The target was the flagellar protein FliT from Methylophilaceae, or possibly one domain of it.

Target sequence: MHANPSLAQYQTIAEITAQMLTAAQAEDWETLTRLEQQCAECVRKLQMQSLLNPAAPLAGAEREAKLHCLQNILAHDRQIRELVNPWMRKLSSMISSNIAERKLARHYGNSPPM

Starting minibinder sequence: EAEEFREEEEELAEIAEEEVKEYKEDYKKIKKKLQKEVDRLEYFIEEEEDDDDDDDDDDSSSSLGRKLIREYRLLIALGMLLFFRRVRFFRLMR

This is the structural model for those sequences.
């Protein structure tokens, strides 16, 4: 049997997504970004392996292990998005408030143009 | 066997796409807002950079601006990765 992208790459991606979830839970957004870039490197390796040696499907225990990895990755991504969403909304709200303050300052403050 | 395996992977890809659907729409709006604010802050920081030594690094607007730019850029990059690039991974695996 010649490979579909290596089961090891799927396992590495799943492990990275678990680390990403831990970083998101700690609100360590810099670490989260770095880990996603590492994950993208693993995905590129899978794509390259597929191009150089188009894969036969995995079978048996390896197929089950791959599916388990994919399920874990999906579950981790779901939880990460749930943690990122409130951060995203917080920053959006802060920017909206700052814009409103700047408009009020221009209208009633020392802003030269009216 | 091969068809059964493909069906399970197709289900995962469909779930991945559905789960990001509403996040993509919110992210597109927020990304535009974040990028505009980054551009504005960069412009103000460039105007404040001169050779005077008014470089006050405690409460200066330049220091706060640089911190905000970092945070906004992280969110812009993360949103693109999480809502667009990662979902393509599941399509690739189908």
């Amino acid at each position: 049997m010649h490979a579909n992208p290596s089961l090891a790459q799927y396992q590495t991606i799943a492990e990275i997504t678990a680390q990403m979830l831990t970083a998101a839970q700690a609100e360590d957004w810099e670490t989260l970004t770095r880990l996603e870039q590492q994950c993208a490197e693993c995905v590129r390796k899978l794509q390259m392996q597929s191009l150089l040696n188009p894969a036969a499907p995995l079978a048996g225990a390896e197929r089950e292990a791959k599916l388990h990895c994919l399920q874990n990755i999906l579950a981790h991504d779901r939880q990460i998005r749930e943690l990122v969403n409130p951060w995203m909304r917080k920053l959006s709200s802060m920017i909206s408030s700052n814009i409103a303050e700047r408009k009020l300052a221009r209208h009633y403050g020392n802003s030269p143009p009216m | 066997e091969a068809e059964e395996f493909r069906e399970e992977e197709e289900e995962l890809a469909e779930i991945a796409e559905e789960e990001v659907k509403e996040y993509k729409e919110d992210y597109k709006k927020i990304k535009k807002k974040l990028q505009k604010e980054v551009d504005r802050l960069e412009y103000f920081i460039e105007e404040e950079e001169d050779d005077d030594d008014d470089d006050d690094d405690d409460d200066s607007s330049s220091s706060l601006g640089r911190k905000l730019i970092r945070e906004y850029r992280l969110l812009i990059a993360l949103g693109m990765l999480l809502f667009f690039r990662r979902v393509r991974f599941f399509r690739l695996m189908r």

All the structures and binding effects here were computed, and none was measured.

## Variant 1: Glu4Asp

Glu4Asp likely made the binder much looser than the starting design. Glu4, on the binder's first helix, had no steady hold on the target, yet with aspartate there the complex could not be modelled with confidence. Aspartate is a poorer helix former, but the contacts did not explain the result.

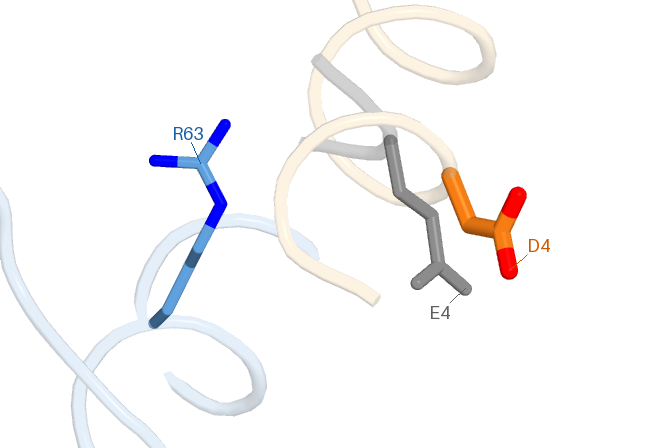
Glu4Asp near the target's Arg63, with the old side chain gray, the new one orange and target residues blue. Each close-up shows one of several predicted models, with close polar atoms joined by dashes; the text goes by what most predictions agree on, which may be fewer bonds.

## Variant 2: Phe83Leu

When introduced into this binder, Phe83Leu was predicted to impair binding severely. On the second helix, Phe83 had rested against the target's Arg81 and Met88. With leucine, no reliable binding arrangement emerged, suggesting that the broad aromatic ring helped seat the starting design.

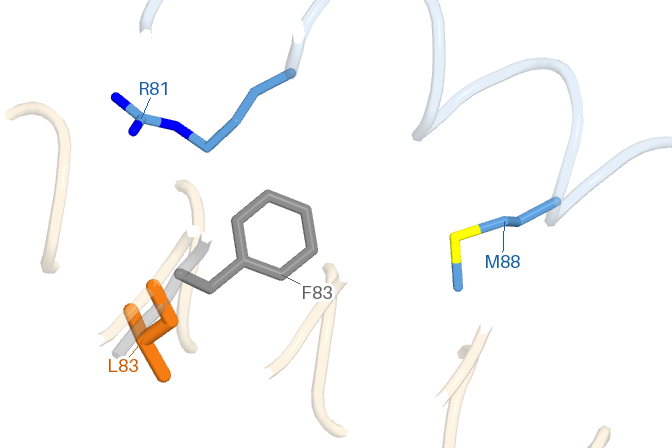
Phe83Leu with the target's Arg81 and Met88.

## Variant 3: Ile15Val

For Ile15Val, the prediction was much looser binding. Ile15, on the first helix, had touched the target's Leu74, and valine, one carbon shorter, apparently could not reach it. Farther along, the binder's Glu19 and Val20 lost their packing against the target's Arg78 and Arg81, respectively.

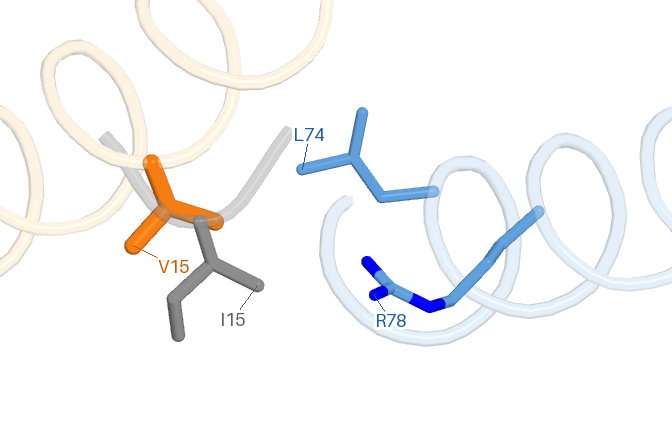
Ile15Val with the target's Leu74 and Arg78.

## Variant 4: Arg85Trp

Arg85Trp greatly weakened predicted binding. The binder's Arg85, on the second helix, had sat near a like charge, the target's Arg44. Tryptophan settled against the target's Glu36, Cys39, Ala40 and Ile73, but the binder shifted, and its Leu12 and Ile15 lost packing contacts. Accommodating the rigid ring may have cost more than it gained.

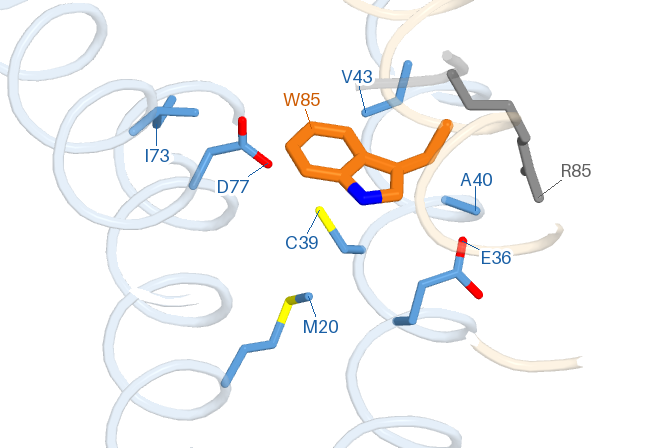
Arg85Trp with the target's Glu36, Cys39, Ala40, Ile73 and Asp77.

## Variant 5: Gly79Met

Gly79Met likely made the binder tighter. Glycine had offered no steady contact from the second helix, whereas methionine lay against the target's Met88. A flexible, hydrophobic side chain plausibly filled empty space while also steadying the helix. Elsewhere, the binder's Glu8 gained a hydrogen bond to the target's Gln71, though some salt bridges were lost. This became the best design so far, and Met79 was carried forward.

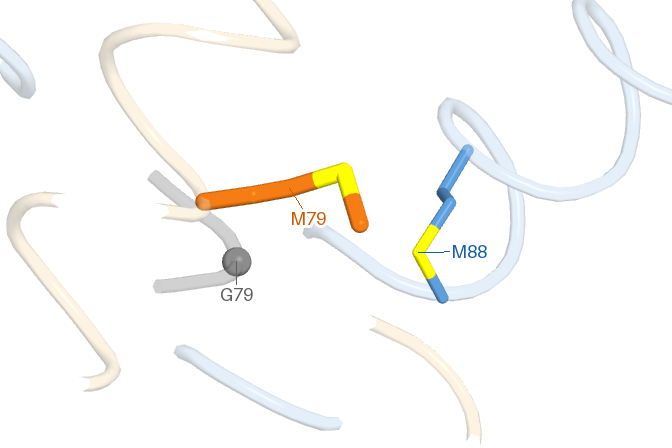
Gly79Met with the target's Met88.

## Variant 6: Arg6Glu

Introducing Arg6Glu had essentially no predicted effect on binding and was not kept. Both side chains only grazed the target's Arg63 from the first helix, probably too lightly for the charge reversal to matter.

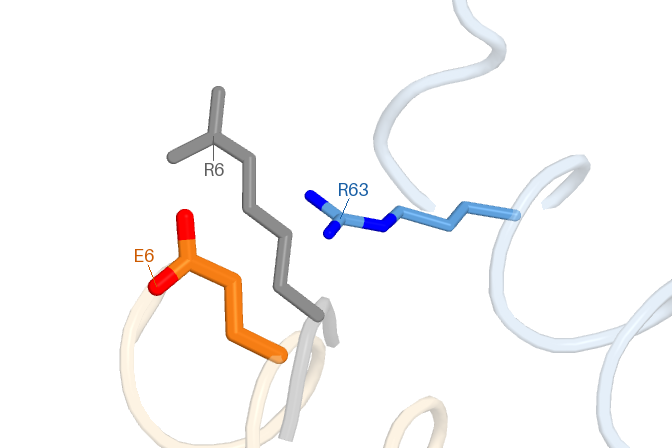
Arg6Glu with the target's Arg63.

## Variant 7: Glu19Asp

Glu19Asp was predicted to be on par with the best design so far and was set aside. On the first helix, Glu19 had formed a salt bridge with the target's Arg81. The shorter aspartate paired with the target's Arg78 instead, near the like-charged Asp77, while the binder's Asp26 took up Arg81. These exchanges seemed to balance out.

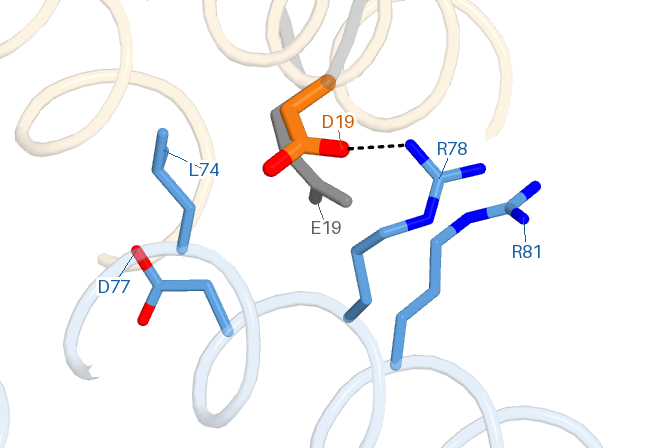
Glu19Asp with the target's Asp77, Arg78 and Arg81.

## Variant 8: Glu8Gln

Glu8Gln left predicted binding about the same, so Glu8 stayed. This first-helix residue traded a hydrogen bond to the target's Gln71 for packing against the target's Leu67. Apparently, neither the charge nor that bond was essential.

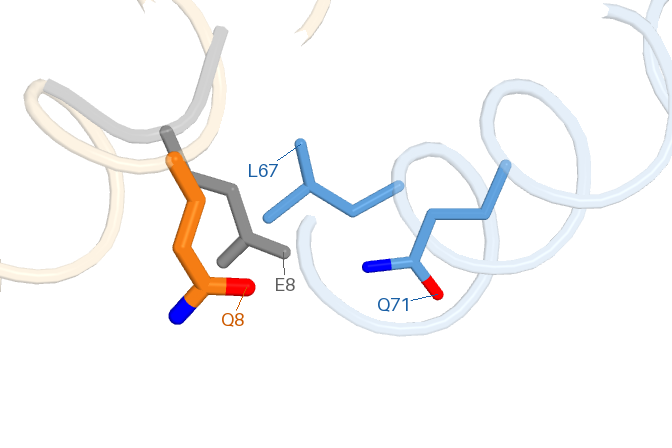
Glu8Gln with the target's Leu67 and Gln71.

## Variant 9: Arg85Met

Arg85Met likely made the binder far looser than the best design so far. In that design, Arg85 lay along the target's Cys39, Ala40 and Val43 and formed salt bridges with its Glu36 and Asp77. Methionine held no steady contact. Taken with the tryptophan result, this suggested that the acidic patch needed a positive charge on a long side chain.

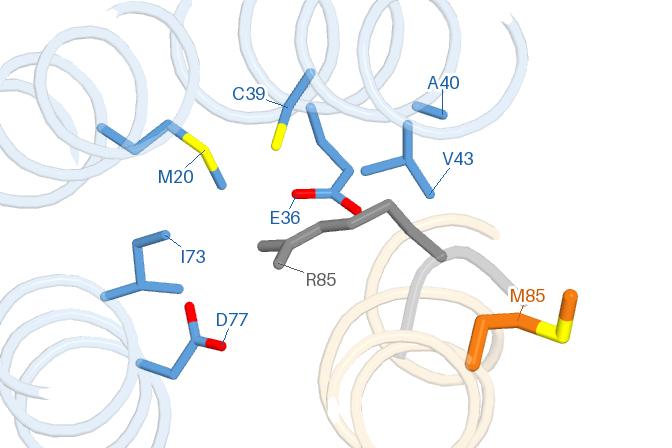
Arg85Met with the target's Glu36, Cys39, Ala40, Val43 and Asp77.

## Variant 10: Glu71Leu

When introduced, Glu71Leu improved predicted binding. On the second helix, Glu71 had hydrogen-bonded to the target's Trp87 and touched its Leu91. Leucine kept only the Leu91 contact, and probably suited that nonpolar neighbor better than a charge did. On the first helix, Asp26 engaged the target's Arg81 and Asn85, while Lys33 let go of the target's Ser92 and Ile95. Leu71 joined Met79 in the best design so far.

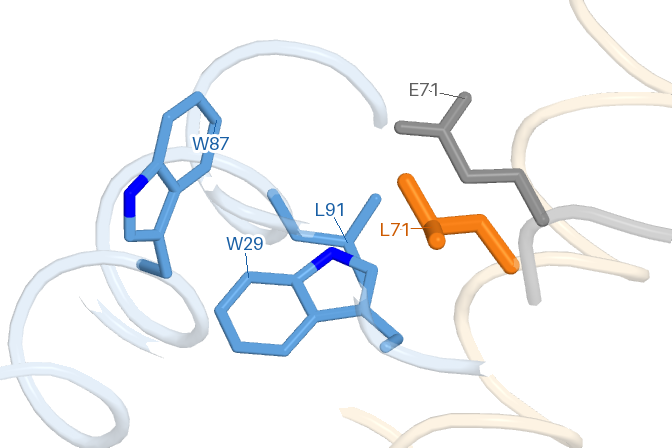
Glu71Leu with the target's Trp29, Trp87 and Leu91.

## Variant 11: Phe44Ile

With Phe44Ile, the prediction was a looser binder. Late in the first helix, Phe44 had spread across the target's Ile99, Arg102, Lys103 and Arg106. Isoleucine reached only Arg102. A flat ring can lie along the stems of basic side chains, which a compact, branched residue presumably did less well.

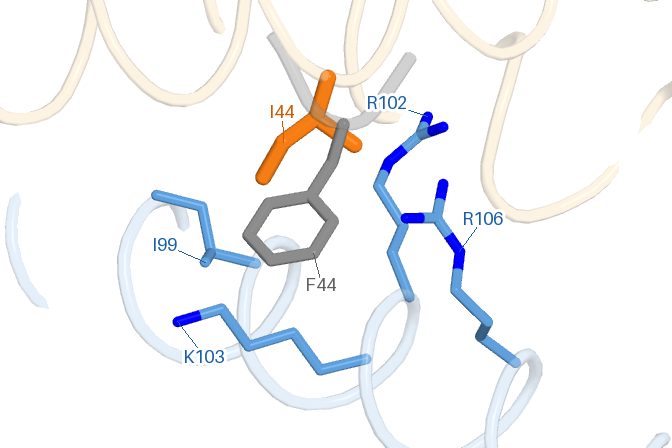
Phe44Ile with the target's Ile99, Arg102, Lys103 and Arg106.

## Variant 12: Arg40Glu

Arg40Glu weakened predicted binding. Glutamate kept this first-helix position's contact with the target's Ile99 and even added a salt bridge to its Lys103. However, the binder's Leu12 and Ala16 came away from the target's Leu74, and that distant loss may have outweighed the new charge pair.

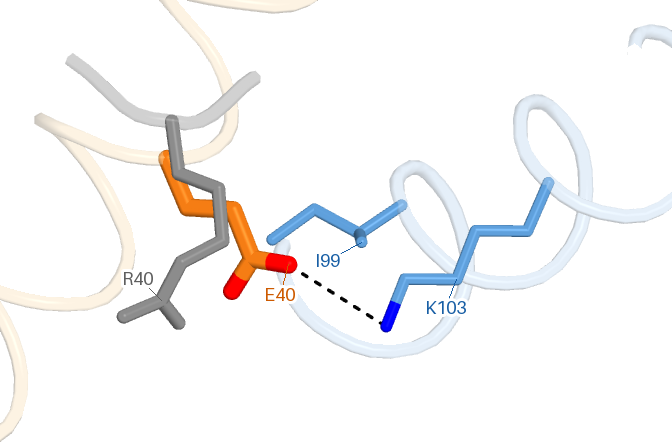
Arg40Glu with the target's Ile99 and Lys103.

## Variant 13: Leu34Tyr

Leu34Tyr likely made the binder looser than the best design so far. From the first helix, Leu34 had nestled against the target's Met88, Leu91 and Ser92. Tyrosine touched only Ser92, while the binder's Tyr72 moved onto Met88 and Leu91. The stiff, polar-tipped ring seemed a poor fit here.

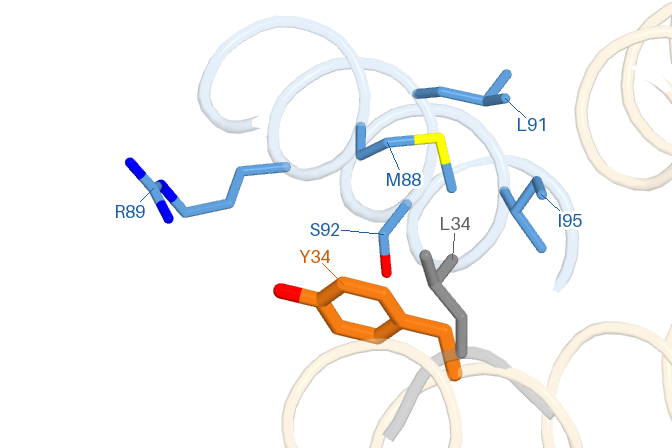
Leu34Tyr with the target's Met88, Leu91 and Ser92.

## Variant 14: Gly65Ser

Introducing Gly65Ser was predicted to impair binding sharply. Early in the second helix, glycine had just brushed the target's Asn98 and Arg102. Serine hydrogen-bonded to them, but the binder's Ile30 and Leu34 lost contact with the target's Asn85 and Met88, respectively. Even a small side chain may have crowded this close approach.

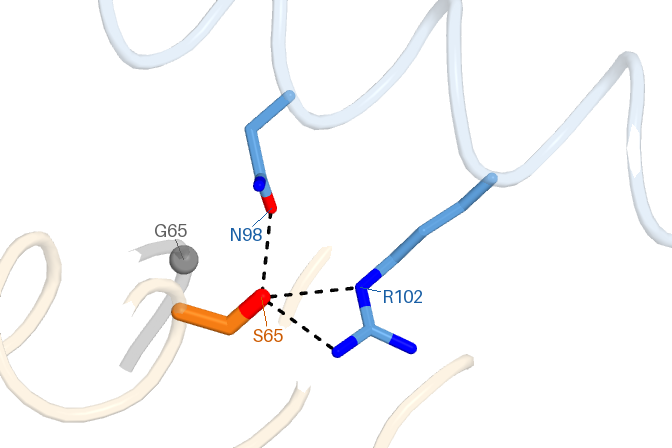
Gly65Ser with the target's Asn98 and Arg102.

## Variant 15: Leu92Ala

Leu92Ala came out much looser in the prediction. Near the end of the second helix, Leu92 had fitted against the target's Tyr10, Leu46 and Gln47. Alanine scarcely reached them, probably leaving a hydrophobic anchor site unfilled.

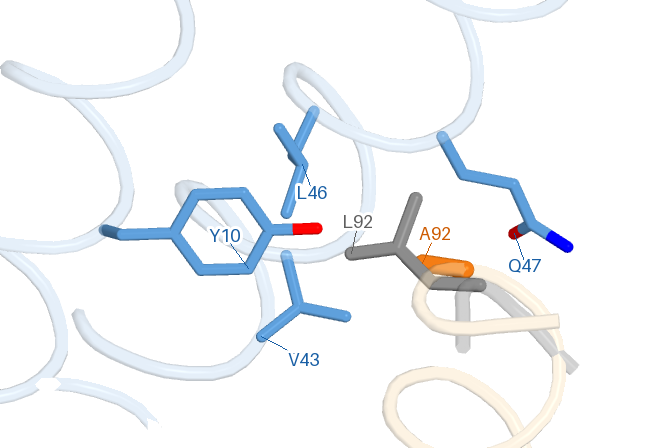
Leu92Ala with the target's Tyr10, Leu46 and Gln47.

## Variant 16: Asp26Trp

Asp26Trp weakened predicted binding. On the first helix, Asp26 had formed a salt bridge with the target's Arg81 and a hydrogen bond with its Asn85. Tryptophan still bonded to Asn85 and added packing, but gave up the salt bridge, and the binder's Met79 lost the target's Val84. Bulk seemed a poor exchange for the matching charge.

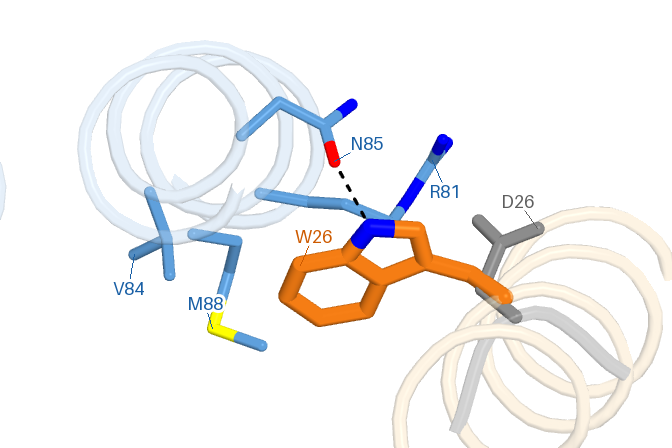
Asp26Trp with the target's Arg81, Val84 and Asn85.

## Variant 17: Met93Leu

Met93Leu likely made the binder far looser. At the end of the second helix, Met93 had bridged the target's Leu70 and Leu74, whereas leucine met only Leu70. The binder's Phe5 and Glu9 also lost contacts. Methionine's longer, unbranched reach appeared to matter.

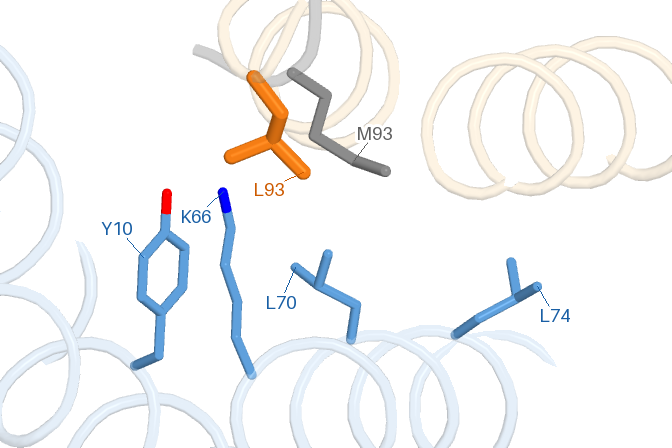
Met93Leu with the target's Leu70 and Leu74.

## Variant 18: Glu1Asn

When introduced, Glu1Asn had no clear effect on predicted binding and was not retained. Neither residue made steady contact with the target from the binder's loop-like tip, which probably explained the tolerance.

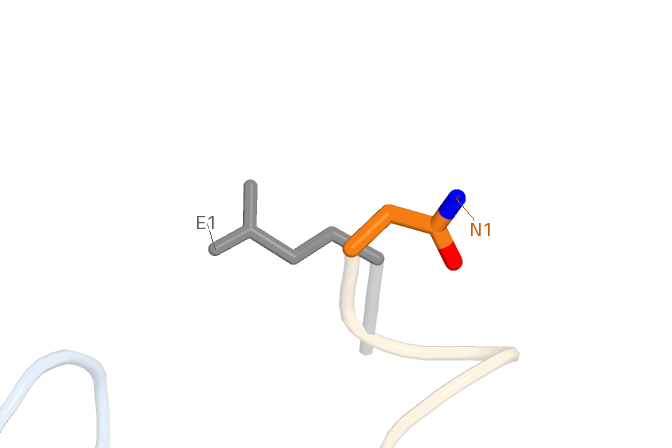
Glu1Asn, with no target residue close enough to draw.

## Variant 19: Leu34Met

Leu34Met was predicted to match the best design so far, so Leu34 stayed. Unlike tyrosine, methionine preserved the packing against the target's Met88, Leu91 and Ser92. The site seemed to accept a nonpolar, nonaromatic side chain of about leucine's size.

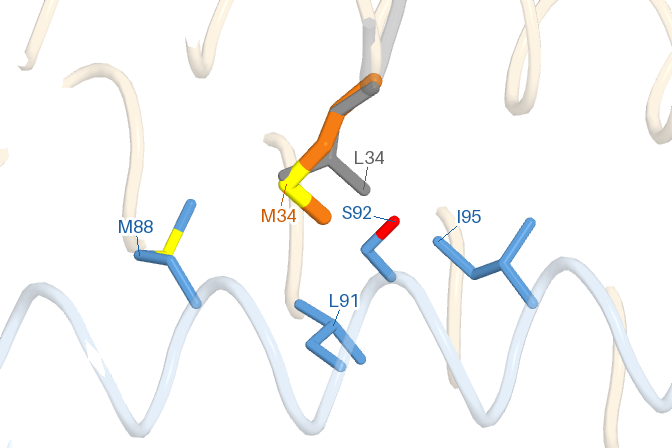
Leu34Met with the target's Met88, Leu91 and Ser92.

## What the target wanted

The best design overall was Glu71Leu/Gly79Met, predicted to bind far better than the starting design, with a confidently modelled interface.

Final sequence: EAEEFREEEEELAEIAEEEVKEYKEDYKKIKKKLQKEVDRLEYFIEEEEDDDDDDDDDDSSSSLGRKLIRLYRLLIALMMLLFFRRVRFFRLMR

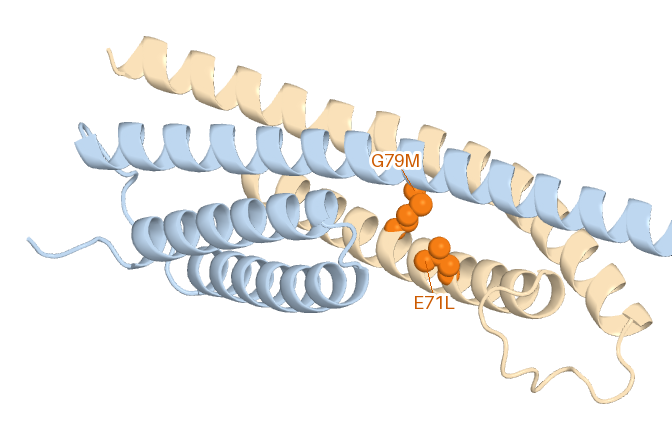
The final complex, with the target pale blue, the binder pale orange and the side chains of Glu71Leu/Gly79Met as orange spheres.

The predictions favored well-fitted hydrophobic side chains along both binder helices. Around the target's Met88 and Leu91, that meant methionine at binder position 79, leucine at 71, and leucine or methionine at 34. The target's Leu74 called for the reach of the binder's Ile15 and Met93, and its Tyr10 and Leu46 for the bulk of Leu92. Aromatic rings were preferred at binder position 44, across the target's basic stretch from Arg102 to Arg106, and at 83, though that was tested only in the starting design.

Among charges, the predictions favored the binder's Arg85 against the target's Glu36 and Asp77, and the binder's Asp26 against the target's Arg81. Binder positions 1, 6, 8 and 19 tolerated the polar substitutions tried.

They disfavored trimming the hydrophobic anchors, placing large rings at binder positions 26, 34 or 85, and replacing Gly65 with serine or Glu4 with aspartate. A new salt bridge or hydrogen bond, as at binder positions 40 and 65, did not improve predicted binding when it came with lost packing elsewhere.